User: What surface does this minibinder cover on its target, a bacterial HypC/HybG/HupF family hydrogenase formation chaperone?

Target: MCLAVPAQLVEQDGSCGVVDLHGNRVPVNTLMTPEAVVGDWVLIHAGFTIERLDSRQATETWSLINDLRRAGAPATSKGDAAPDAAGGDYE

Starting binder: SKEKLRILLALMDTLPGEAARRFRKRMEGIFENPEKEEEMEEIEEEIAEEYAEAMESGGESAEELEALFLLRIMARTFRRNIKEVLNN

Modelled complex:
């Protein structure tokens, strides 16, 4: 479950914005990042843009989130009756 | 202004984990007393230390680790907005 999601801002009117999340337009509140403009990457939490990211930061943020999910989810390694352990135990 | 700070505190309240709740309470105290703004630097450092310790121990869930990562970002934004309040 991802608490923070990088997305690209595609519309903005005051503190009301819209981001593109994998082809879906999702409304967001941009109050916290007033300097963000259409085209910027932003970090989303609970319907708000929390921080403006450049493209490198957005990529790094996604990579970090994916790493955290892999590191903290060795769920099938013990019981190993895991029916869908593709390649056995996944980290 | 103070409205942004209230919104940030509310957003922090959605984060799971005991450590995140403790840090949020400390920032709420600074919201009540903005002259304590210098304490924010210490809070930000403590969040980073908590995150590093959790990564090393491997005891925290991925969601709790993600919460600490996001909390540090929110704390920086919180501090910036506290400074704006003090400058007005």
């Amino acid at each position: 479950m991802c608490l923070a999601v990088p997305a690209q801002l595609v519309e903005q009117d005051g503190s009301c914005g819209v981001v593109d999340l994998h082809g879906n337009r999702v409304p967001v509140n941009t109050l916290m990042t007033p300097e963000a403009v259409v085209g910027d990457w932003v970090l989303i939490h609970a319907g708000f843009t929390i921080e403006r990211l450049d493209s490198r930061q957005a990529t790094e943020t996604w990579s970090l989130i994916n790493d955290l999910r892999r590191a903290g989810a060795p769920a099938t390694s013990k019981g190993d009756a895991a029916p869908d352990a593709a390649g056995g135990d996944y980290e | 202004s103070k409205e942004k700070l209230r919104i940030l505190l509310a957003l922090m309240d959605t984060l799971p984990g005991e450590a995140a709740r403790r840090f949020r309470k400390r920032m709420e105290g600074i919201f009540e007393n903005p002259e304590k703004e210098e304490e924010m630097e210490e809070i930000e450092e403590e969040i980073a230390e908590e995150y590093a310790e959790a990564m090393e121990s491997g005891g925290e869930s991925a969601e709790e680790l993600e919460a600490l990562f996001l909390l540090r970002i929110m704390a920086r934004t919180f501090r910036r907005n506290i400074k704006e309040v003090l400058n007005n």

Advisor: It covers target loop residues L3, A4, L31 and M32, strand residues H45, F48, I50 and E51, and a helix bearing T61, L64 and L68, mostly using its own helices 1 and 4. All structures and binding outcomes here are computed, not measured.

User: The first round changes the binder with L11R. What happens?

Advisor: L11, in helix 1, rests against target F48. The variant is predicted to bind far more weakly, with no reliable pose. A charge probably suits this nonpolar contact poorly.

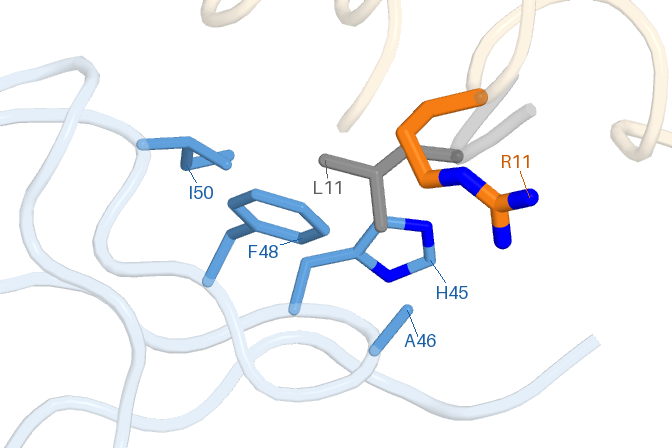
L11R near target H45 and F48, with the old side chain gray, the new one orange and target residues blue. Dashes in these pictures mark polar contacts in a single prediction; the discussion ignores those that don't recur across predictions.

User: And L11Y/L15E/L65Q?

Advisor: Besides L11 on target F48, loop residue L15 grazes target L3 and H45, and helix 4's L65 meets target L68. Predicted binding is much weaker, and the pose uncertain. Every change adds polarity, but their effects cannot be separated.

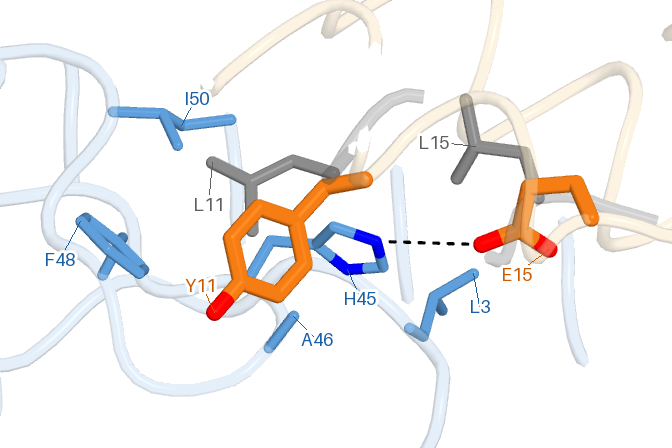
L11Y/L15E near target L3, H45 and F48.

User: What about L8Y?

Advisor: L8, in helix 1, lies against target M32. Tyrosine is predicted to bind more weakly. It keeps that contact and adds a hydrogen bond to target I50's backbone, so contacts alone don't explain the loss.

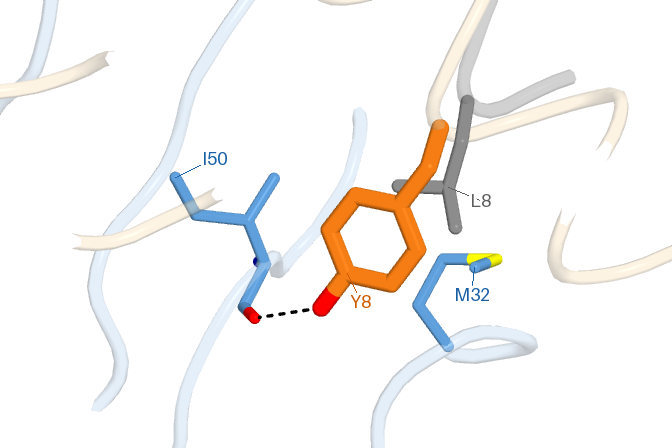
L8Y beside target M32 and I50.

User: And Y51R?

Advisor: Binder Y51, in helix 3, touches target L68. Predicted binding is about unchanged. Arginine only brushes target L64 and L68, and binder M55 leaves L68, while binder E66 gains a hydrogen bond to target A4's backbone, perhaps compensating. The baseline remains the starting design.

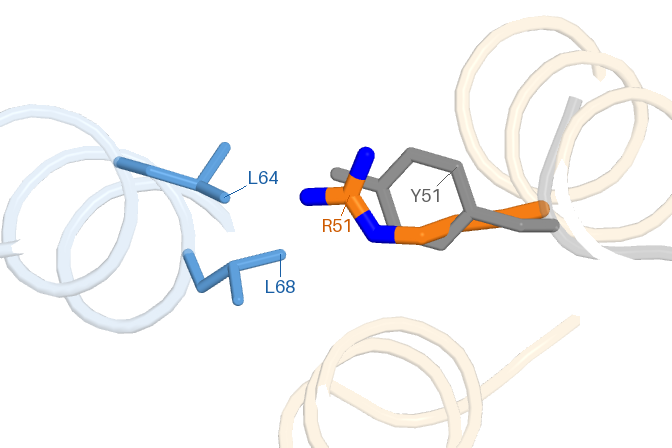
Y51R beside target L64 and L68.

User: How does L11K/E63I/F69Y fare?

Advisor: L11 meets target F48; in helix 4, E63 skims target L3 and F69 contacts target T61 and L64. The model predicts far weaker binding and no dependable pose. Losing L11 again is a plausible cause, though not isolated here.

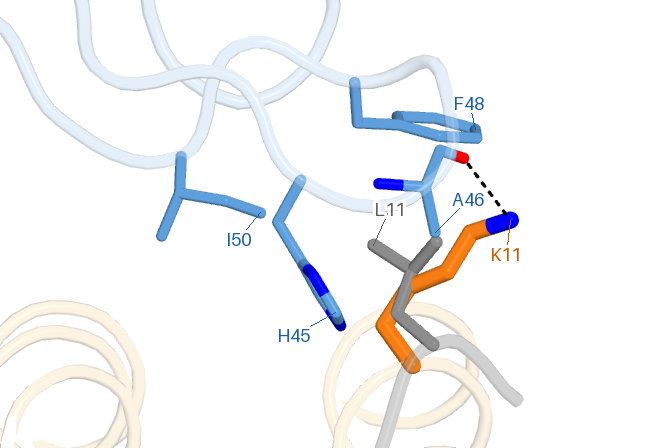
L11K near target H45 and F48.

User: And E66Q/M74F/R76K?

Advisor: In helix 4, E66 touches target L3 and hydrogen-bonds to its backbone, M74 meets target H45 and I50, and R76 forms a salt bridge with target E51. The trio is predicted to bind more weakly. Q66 bonds to target A4's backbone instead, F74 keeps methionine's partners, and binder R80 takes over the bridge. Binder Y51 and M55 leave target L68, and binder L70 leaves H45, so lost packing may be responsible.

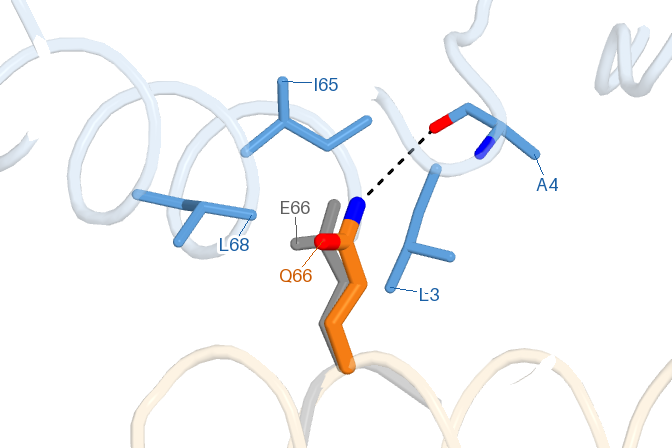
E66Q near target L3, A4 and L68, with the old binder laid onto the new pose.

User: What does F31Y/M55L/T77L do?

Advisor: F31, in helix 2, has no lasting target contact, M55 in helix 3 touches target L68, and T77 in helix 4 grazes target I50. This design is predicted to bind more tightly and becomes the baseline. Y31 stays off the interface and L55 barely reaches L68, but L77 settles against target M32 and I50. That nonpolar packing may help, though no variant tests T77L alone.

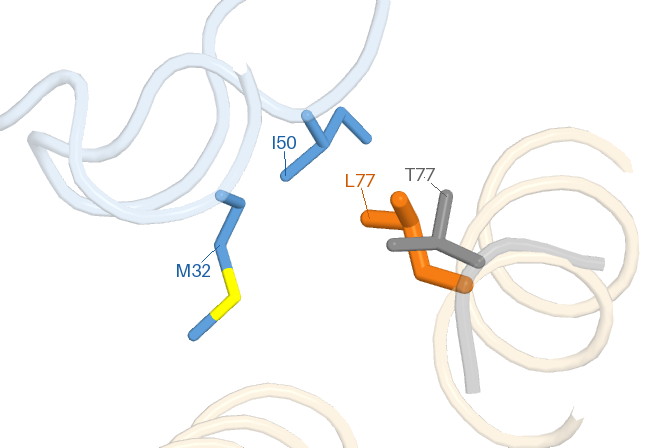
T77L beside target M32 and I50.

User: Next, I7L/A67I/M74W?

Advisor: I7, in helix 1, contacts target M32 and F48; in helix 4, A67 skims target L3 and M74 meets target H45. Much weaker binding is predicted, without a trustworthy pose. Added bulk or altered branching could spoil the fit.

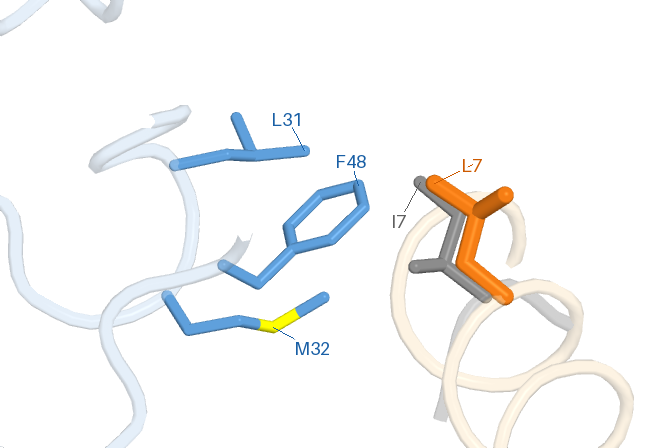
I7L near target L31, M32 and F48, with the variant laid onto the earlier design's pose.

User: And P16M/E63L/E66D?

Advisor: Loop residue P16, E63 and E66 all touch target L3, and E66 also bonds to its backbone and pairs with target R69. The variant is predicted to bind more weakly. M16 and L63 lose steady contact, while D66 keeps only the packing, perhaps being too short for the polar links.

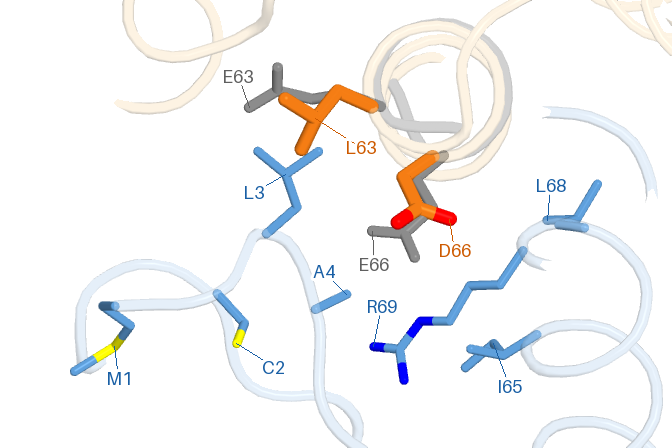
E66D/E63L near target L3, A4 and R69.

User: What about R76K alone?

Advisor: R76 forms the salt bridge with target E51. Predicted binding holds about level, and the change is not kept. Lysine makes no steady contact, suggesting the bridge is dispensable.

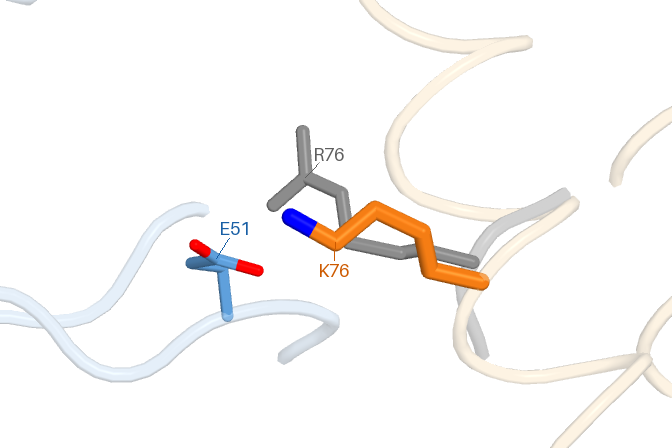
R76K near target E51.

User: And I7L/M74R/L77K?

Advisor: I7 meets target M32 and F48, M74 meets target H45, and L77 meets target M32 and I50. They are predicted to bind far more weakly once replaced, with no convincing pose. New charges on a nonpolar face are suspect, but so is I7L, shared with the earlier I7L/A67I/M74W.

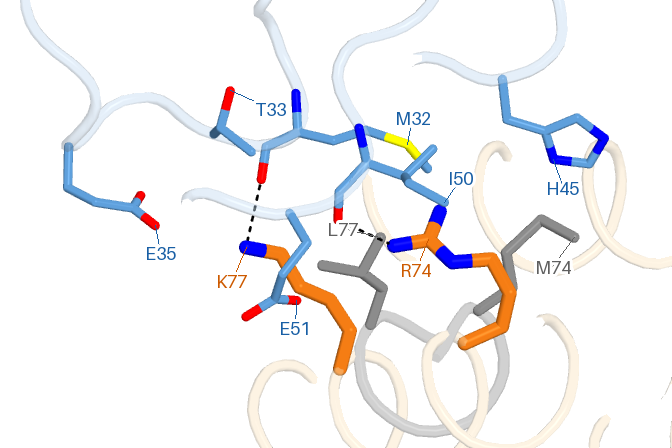
L77K/M74R near target M32, H45 and I50.

User: How about L77F?

Advisor: L77 sits against target M32 and I50. Phenylalanine is predicted to bind much more weakly. It trades M32 for target E51, binder I73 leaves I50, and binder L11 loses a backbone hydrogen bond to target H45. The ring seems to fit less well than leucine.

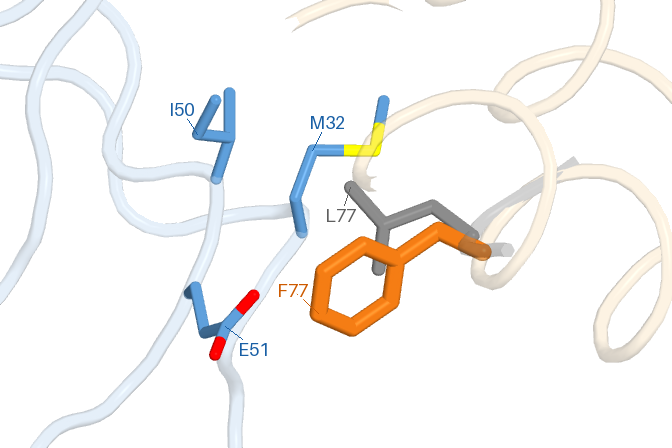
L77F beside target M32, I50 and E51.

User: And L65K?

Advisor: Binder L65 leans on target L68. Predicted binding barely moves, so the baseline stands. Lysine keeps the contact, probably through its hydrocarbon stem, and binder M74 regains target I50.

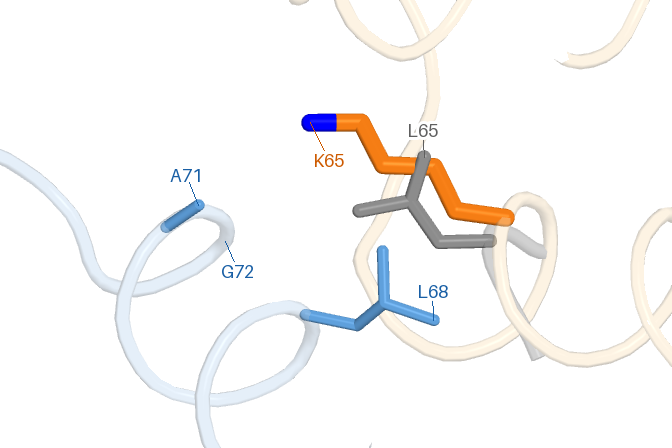
L65K beside target L68.

User: And L65I?

Advisor: This replaces the same leucine against target L68. Predicted binding is again similar, and the baseline stays. Isoleucine also touches L68, suggesting a tolerant position.

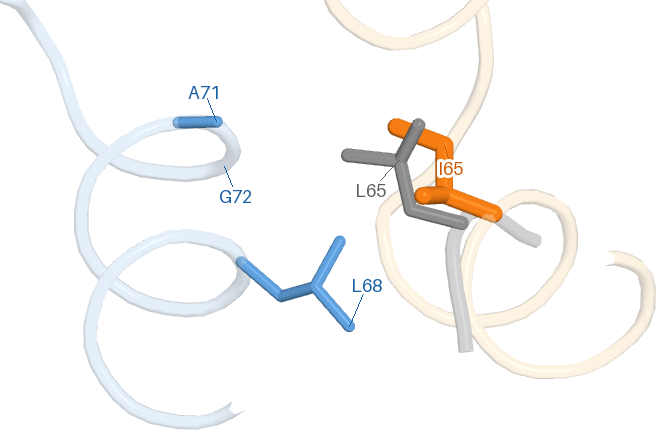
L65I beside target L68.

User: What does I73P do?

Advisor: Binder I73, in helix 4, contacts target I50 and E51. Proline is predicted to bind more tightly, giving a new baseline. It keeps both partners, while binder A62, L70 and M74 gain contact with target L68, L43 and I50 respectively, and binder Y51 leaves L68. Proline usually disrupts helices, but here a small bend or a more compact side chain may seat the helix better.

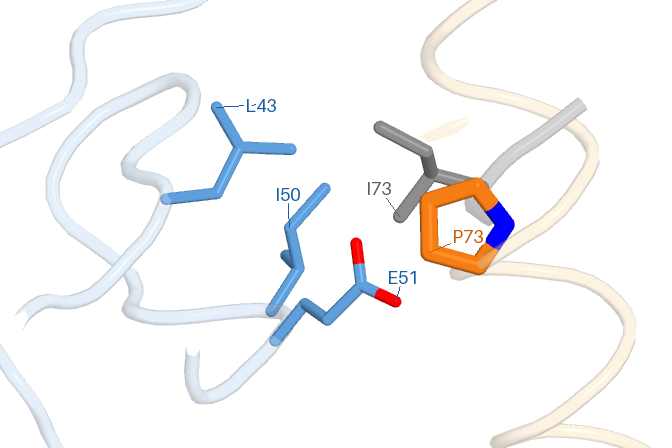
I73P beside target L43, I50 and E51.

User: And A62W/P73N/L77Y?

Advisor: Along helix 4, A62 touches target L68, P73 meets target I50 and E51, and L77 meets target M32 and I50. Predicted binding is far weaker, with no settled pose. The ring at 77 echoes L77F, though the other changes may also hurt.

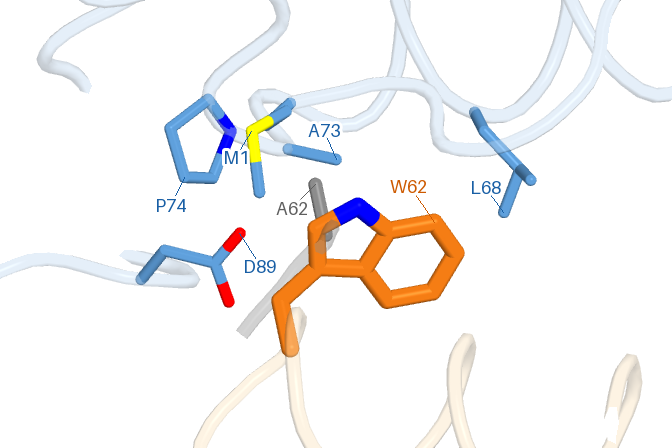
A62W near target M1 and L68.

User: What about Y51F/L65I/R76K?

Advisor: Binder Y51 grazes target L64, L65 touches target L68, and R76 bridges to target E51. The combination is predicted to bind more tightly and is kept. F51 and I65 have the same partners as before, and K76 drops the bridge. Binder E66 gains a salt bridge with target R69, and binder R80 a hydrogen bond to target M32's backbone, which may explain the gain. L65I and R76K were each neutral on an earlier baseline, but Y51F is untested alone, so credit stays unassigned.

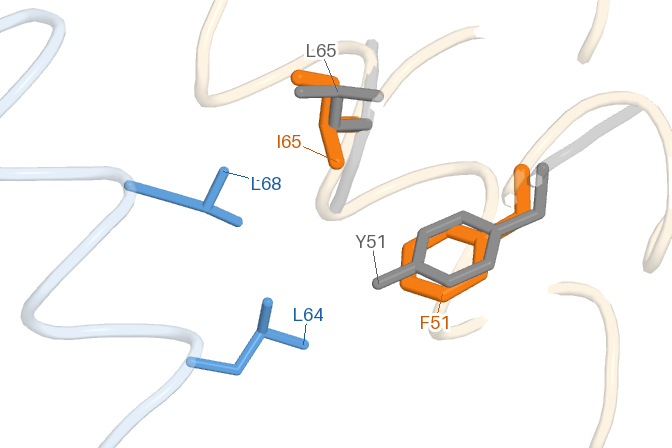
L65I/Y51F near target L64 and L68.

User: Which design is best overall?

Advisor: That one, carrying F31Y/Y51F/M55L/L65I/I73P/R76K/T77L. It is predicted to bind far more tightly than the start, with a confidently modelled interface.

Final binder: SKEKLRILLALMDTLPGEAARRFRKRMEGIYENPEKEEEMEEIEEEIAEEFAEALESGGESAEEIEALFLLRPMAKLFRRNIKEVLNN

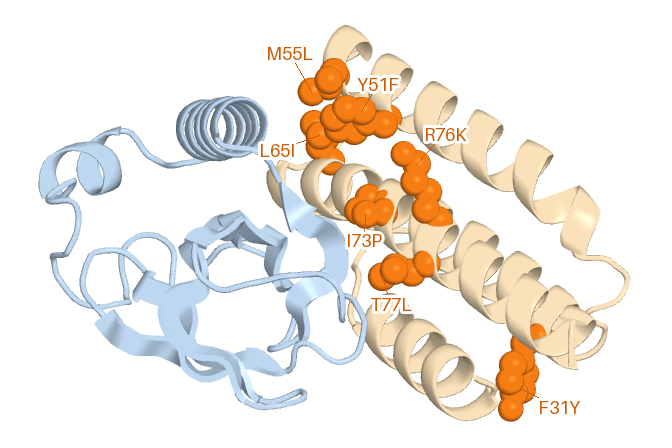
The final complex, with the target pale blue, the binder pale orange and side chains differing from the start as orange spheres.

User: So what does this target want from a binder?

Advisor: The predictions favor well-fitted nonpolar side chains. Binder I7, L8, L11 and L77 cover target M32, F48 and I50, with leucine preferred at 8, 11 and 77. In helix 4, F69, L70 and M74 span target A4, L43, H45, I50 and L64, and proline beats isoleucine at 73.

The favored design also keeps polar links: binder E66 to the target's L3 and A4 backbone and R69, T14 to target H45, and R80 to target M32's backbone. Binder positions 51, 65 and 76 look more forgiving.

The predictions argue against arginine at 11 and aromatic rings at 8 or 77. Less certainly, since these changes came in groups, they disfavor shortening E66, replacing I7, or putting charge or bulk at 74.